Side-chain edits at a nanobody interface with a Paenibacillus DUF3298 protein

The site on this DUF3298 domain-containing protein from Paenibacillus poses a mixed chemical problem. Its short helices and loops present aromatic rings among charged side chains and backbone polar groups, so a binder must cover greasy surface while satisfying the polar atoms beside it. All structures and all shifts in binding described here were computed, and none was checked by experiment.

Target sequence: MAPDGVSYYLKSDGTGSPAGMISLEVITEGSTGGTDMPRIDTYNVSNSAAASRVTLSGLLGEGYKDRLDADILAHMKKEPENYFLKDYKGTLQEQTFYIENGELVIVFPKYSIAPGYVGSPEFRFNLKG

Starting nanobody sequence: QVQLQESGGGLVQAGGSLRLSCAASGTVSRIDAMGWYRQAPGKERELVAGIIIGKGPKYADSVKSRFTISRDNAKNTVYLQMNSLKPEDTAVYYCAAETREYRVVEYWGQGTQVTVSS

Here is the predicted structure of the unmutated complex.
Amino acid sequence: MAPDGVSYYLKSDGTGSPAGMISLEVITEGSTGGTDMPRIDTYNVSNSAAASRVTLSGLLGEGYKDRLDADILAHMKKEPENYFLKDYKGTLQEQTFYIENGELVIVFPKYSIAPGYVGSPEFRFNLKG
Amino acid sequence: QVQLQESGGGLVQAGGSLRLSCAASGTVSRIDAMGWYRQAPGKERELVAGIIIGKGPKYADSVKSRFTISRDNAKNTVYLQMNSLKPEDTAVYYCAAETREYRVVEYWGQGTQVTVSS
């Protein structure tokens, strides 16, 4: 059941890759000045013996940020017509991401690094394992 | 604080061409991106072409190679050159702009009708 204006998307249910990974995307619709402005929240939990929150450092290892930020920038530069490259500051400390089909998906807010017609940009990376 | 005025729409036979113009006024120095959208009866508004100031254009797949978006920086005007028009291009065409400081507030023109007869 989803309340009006809120949608829930189970991206990983723990039975896929990585094993035990539960990942949920929650999209809350909103409007500012007549323009749709959705908020995207994600929840990532490892279904190990004791459930624990999954972090990017846990998934990618210490020092991950420089590599991930560079990889995202490289993807943006392949399609420079889609992005405000000058506004890209790398991934955030509380970065929105989800896990789907063995991929890490990094999500940026609508309008943050791209015009509205691009939506909420997503960047997908294969996970090792 | 940005006003957009479209022009150049009209009736044209299939295979023909039209050039749409969108003149921007007001706080135009703050515009970061402009785009053309279209809405056919009973359909949702869809992106046709967009341009980030100082960058190359983006096109919807359905118009790629037939339409060209361009910008005259001195006049703060964006154009949509539409060639090889098809009846499915019939729609109201809207110009939109985003400003650097508050991108979530998009500015829209009133629209211009393009009708392509077979």

Numbering runs sequentially along each chain, without an antibody scheme. In the starting model, binder Ile52 in CDR2 lay against target Asn82, Tyr83, Phe84 and Pro115, while framework Tyr37 and Leu47 met target Tyr117. CDR3 covered target Tyr111, and its Arg103 formed a salt bridge with target Asp87. Each round edited the best design so far and was compared with it.

Round 1 introduced G50P/I52L/R103H, which scored far below the starting design. No reliable pose emerged. The edits stiffened the CDR2 backbone, reshaped the isoleucine side chain and removed the arginine that paired with target Asp87, and their effects could not be separated.

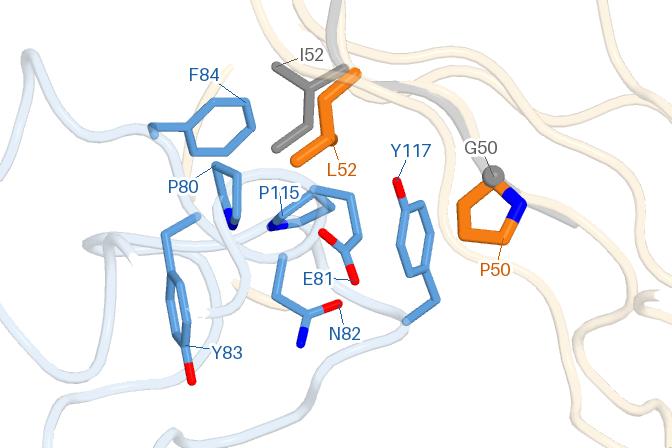
I52L and G50P overlaid on the earlier pose near target Phe84, Pro115 and Tyr117, with old side chains gray, new ones orange and target residues blue. Throughout, dashed lines are the polar contacts of just the one model drawn; a bond that most other predictions lack is treated as absent in the text.

Round 2 tested G50D/V105R, and predicted affinity fell sharply. Binder Gly50 had grazed target Tyr117, and Val105 in CDR3 had grazed target Thr35. Either new charge might have been hard to accommodate, but the variant could not be placed with confidence.

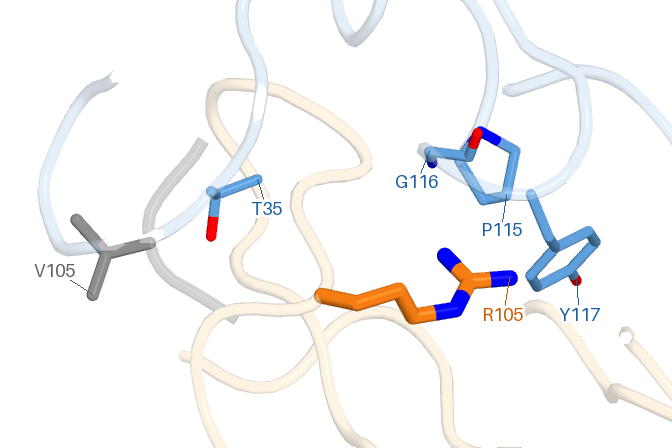
V105R overlaid on the earlier pose, with target Thr35 and Tyr117.

In round 3, K58Y/E98Y/Y102N was predicted to be severely damaging and left the pose uncertain. Binder Lys58 in CDR2 had hydrogen-bonded to target Asn82, and Glu98 in CDR3 to the backbone of target Gly116. Bulky rings may have disrupted both bonds. Binder Tyr102 had made no stable contact.

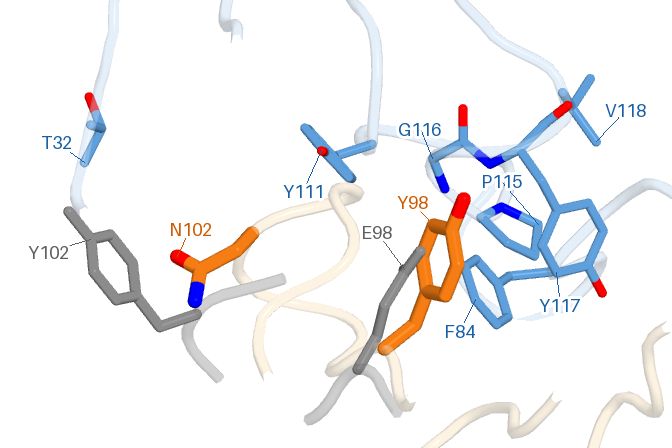
E98Y and Y102N overlaid on the earlier pose, with target Tyr111, Pro115 and Gly116.

Round 4 made the single edit K58V, which scored far below the starting design, again without a dependable pose. Lysine had lain against target Tyr117 while reaching target Asn82. Short, nonpolar valine cannot form that side-chain hydrogen bond, suggesting a need for length and a polar tip.

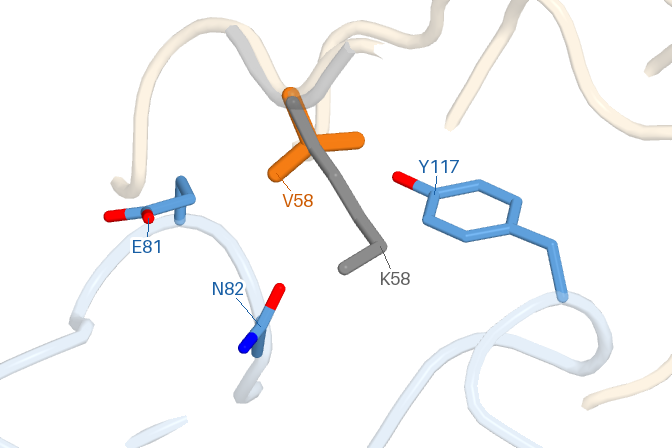
K58V overlaid on the earlier pose, with target Asn82 and Tyr117.

With V28S/T99I in round 5, predicted affinity rose, and the variant became the best design so far. Neither position, in CDR1 and CDR3 respectively, touched the target steadily before or after. Elsewhere, binder Arg103 lost its contacts with target Phe84, Asp87 and Tyr111. Binder Arg100 now met target Phe84 and bonded to the Ser112 backbone, and binder Glu106 bonded to the target Thr35 backbone. The benefit was probably indirect, through a repositioned CDR3.

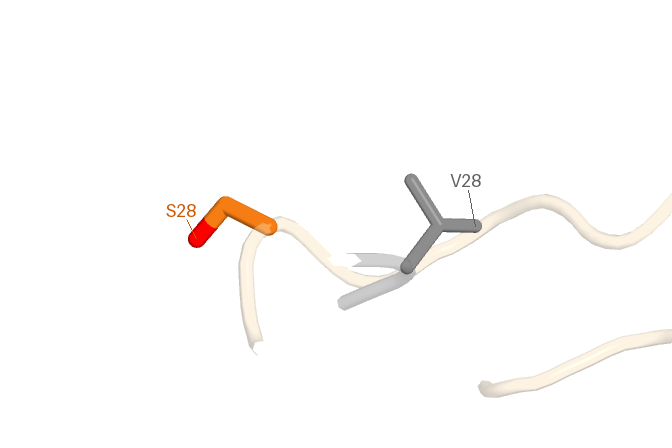
V28S with the old binder laid onto the new pose and no target residue close enough to draw.

Round 6 added K58R/R103E/V104P, which was predicted to be advantageous and was carried forward. Binder Arg58 kept the bond to target Asn82 and the contact with Tyr117, and now lay along Asn82 instead of Glu81. Its broad, flat guanidinium group plausibly suited both partners. Binder positions 103 and 104 both left target Thr32, although Pro104 stayed against target Gly33, and binder Glu106 gained contact with target Tyr111. No single edit could be credited.

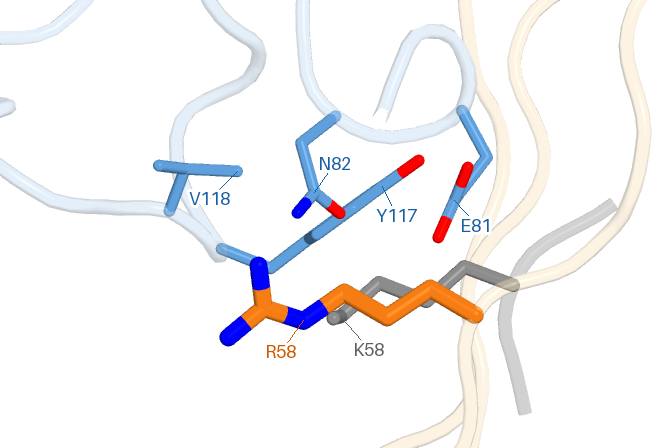
K58R with target Glu81, Asn82, Tyr117 and Val118.

In round 7, G50W scored far below the best design so far and yielded no trustworthy pose. Even glycine at this binder position brushed target Tyr117, so an indole probably had too little room.

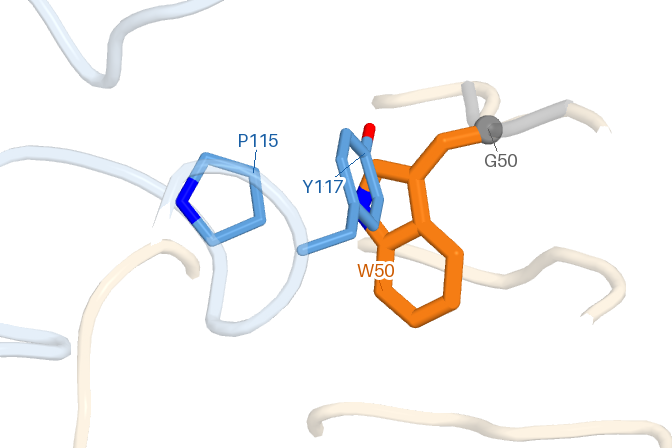
G50W overlaid on the earlier pose, with target Pro115 and Tyr117.

Round 8 paired I52E/R100L, and predicted affinity dropped steeply, with the binding pose unresolved. Glutamate would put a charge where binder Ile52 had covered target Phe84 and Pro115. Leucine could reproduce neither the salt bridge from binder Arg100 to target Asp87 nor its bonds to the Tyr111 and Ser112 backbone. Either mismatch might have sufficed.

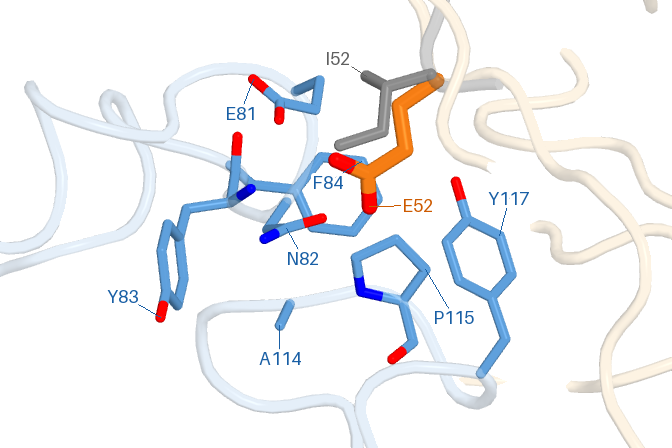
I52E overlaid on the earlier pose, with target Tyr83, Phe84 and Pro115.

Round 9 tested V105R alone, which scored above the best design so far and replaced it. Valine had rested on target Tyr111, whereas arginine only skimmed target Gly33 and Thr35. Binder Pro104 moved from Gly33 onto Tyr111, and binder Ile52 gained a backbone hydrogen bond to target Tyr117. Binder Ala33 and Glu106 lost packing against target Pro115 and Tyr111, respectively. The arginine's own contacts did not explain the gain. The result pointed to G50D as the liability in round 2, although the background differed.

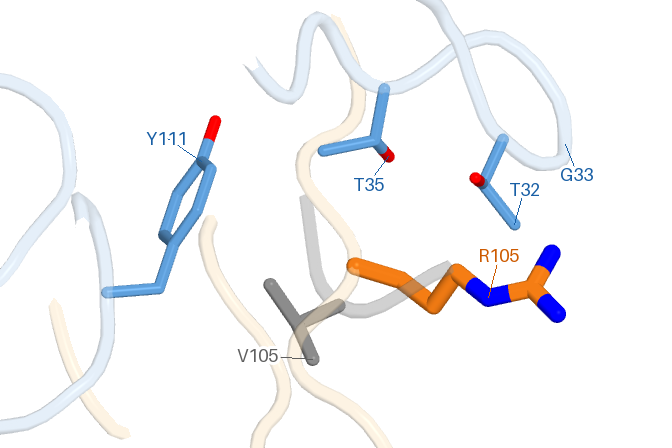
V105R with target Gly33, Thr35 and Tyr111.

In round 10, G50D/G56Y/E98M was predicted to be highly damaging, and no credible pose was found. Two CDR2 glycines, lying just against target Tyr117 and Glu81, received side chains, while binder position 98 lost the carboxylate suited to the target Gly116 backbone. Crowding and a lost hydrogen bond were both plausible causes.

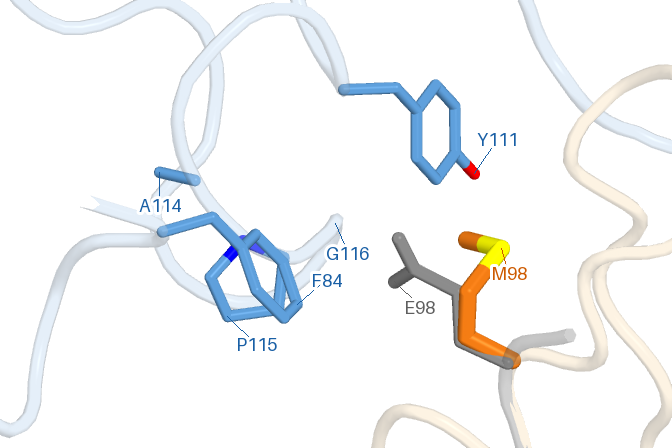
E98M overlaid on the earlier pose, with target Tyr111, Pro115 and Gly116.

Round 11 made the conservative edits R30K/R58K, and predicted affinity fell. In CDR1, Lys30 no longer sat near the like charge of target Lys86. Binder Lys58, however, lacked the arginine's hydrogen bond to target Asn82 and its contact with Val118. New contacts from binder Arg105 to target Tyr111 apparently did not compensate. This was consistent with a preference for arginine at 58, without isolating it.

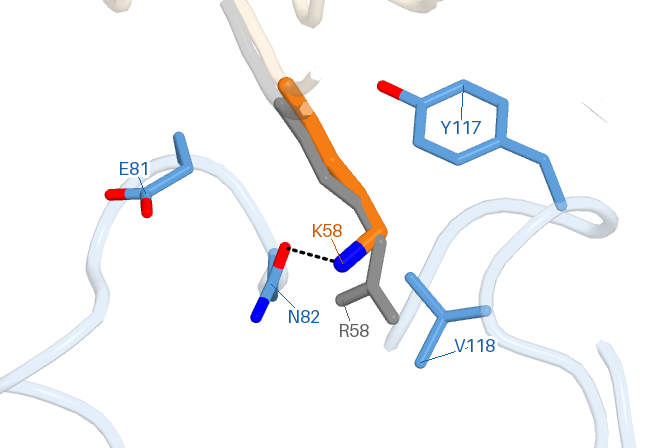
R58K with target Asn82, Tyr117 and Val118.

R30M/D32Y/G50P, in round 12, scored far below the best design so far and could not be positioned reliably. Methionine removed a positive charge near target Lys86, and tyrosine replaced the binder aspartate lying against target Phe84. Any benefit may have been masked by proline at the apparently cramped binder position 50.

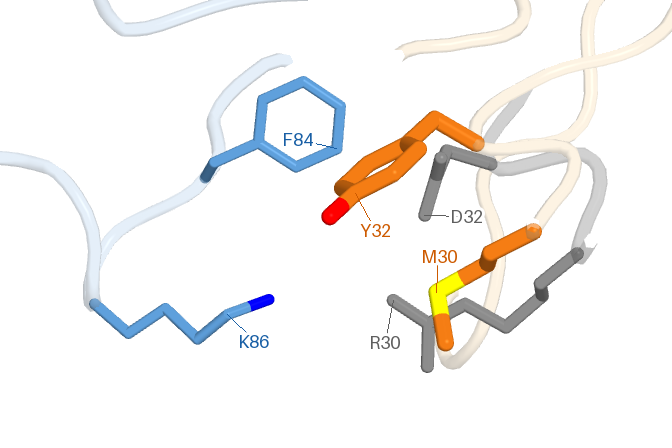
D32Y and R30M with target Phe84 and Lys86.

In round 13, R100K was predicted to be damaging. Lysine preserved the contact with target Phe84 and the salt bridge with Asp87, but not the bonds to the Tyr111 and Ser112 backbone. Binder Ile52 and Lys55 also lost hydrogen bonds to the target backbone or ring-bearing Tyr117, although binder Arg105 gained one to target Tyr111. Charge alone seemed insufficient, probably because arginine can donate hydrogen bonds from several nitrogens at once.

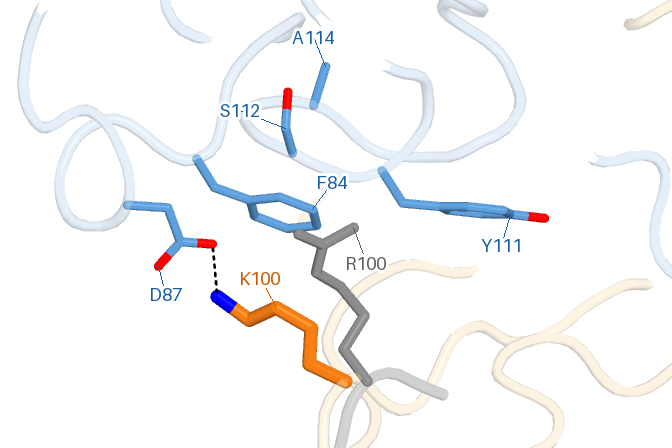
R100K with target Phe84, Asp87, Tyr111 and Ser112.

Round 14 tested E98Q, and predicted affinity fell a long way. Glutamine still bonded to the target Gly116 backbone and touched Tyr111, but exchanged Pro115 for Phe84. Binder Ile52 lost its bond to target Tyr117, and binder Lys55 lost those to the target Pro80 and Tyr83 backbone. These shifts only partly explained so large a fall. Since the two side chains are nearly the same shape, the negative charge probably mattered.

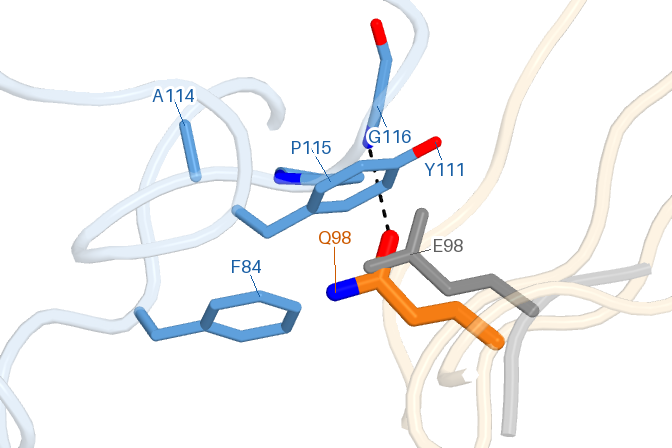
E98Q with target Phe84, Pro115 and Gly116.

In round 15, G50L/G56Q scored far below the best design so far, with no convincing pose. Both edits added bulk to CDR2 where glycine had lightly touched target Tyr117 or Glu81, and may have prevented close approach.

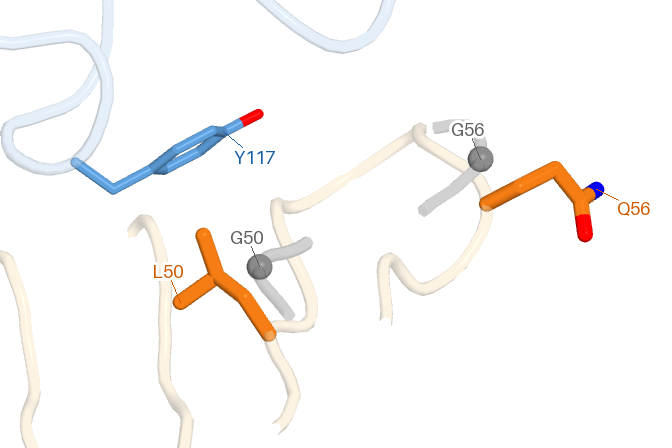
G50L and G56Q with target Tyr117.

Round 16 combined A33G/R105K, which was predicted to be strongly damaging. Binder Ala33 had brushed target Phe84, Pro115 and Tyr117, whereas neither new residue held a stable contact. Binder Ile51 and Ile52 lost their backbone bonds to target Tyr117, although framework Tyr37 gained a bond to it. The alanine methyl may have helped seat the binder, but the edits were not separated.

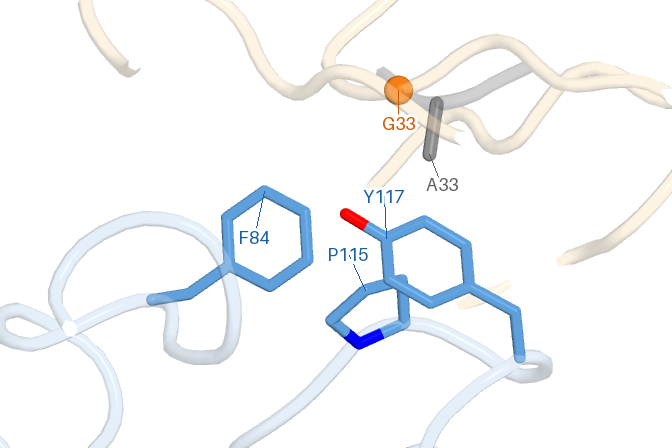
A33G with target Phe84, Pro115 and Tyr117.

The best design overall came from round 9 and carried V28S/K58R/T99I/R103E/V104P/V105R. It scored far above the starting nanobody, and its interface was predicted with confidence.

Final sequence: QVQLQESGGGLVQAGGSLRLSCAASGTSSRIDAMGWYRQAPGKERELVAGIIIGKGPRYADSVKSRFTISRDNAKNTVYLQMNSLKPEDTAVYYCAAEIREYEPREYWGQGTQVTVSS

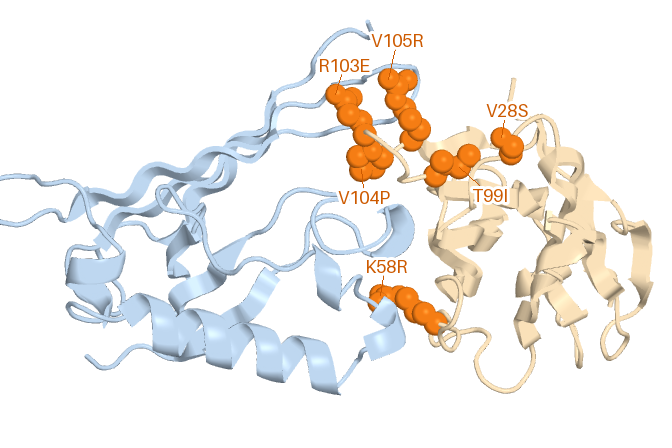
The whole final complex, with the target pale blue, the binder pale orange and side chains that differ from the start as orange spheres.

The predictions favored a binder that covers the target's rings and bonds to the backbone around them. Nonpolar binder side chains supplied the cover, with Ile52 on target Tyr83, Phe84 and Pro115, Leu47 on target Tyr117, and Pro104 on target Tyr111. The polar anchors were Glu98 at target Gly116, Arg100 at target Asp87, Tyr111 and Ser112, and Arg58 at target Asn82, supported by binder Lys55 and Glu106. Arginine was also favored over valine at binder position 105, despite little direct contact. The edits to avoid were neutralizing Glu98, exchanging Arg100 even for lysine, placing a short nonpolar residue at 58, and enlarging Gly50, where every variant scored far lower, although only tryptophan was tested alone.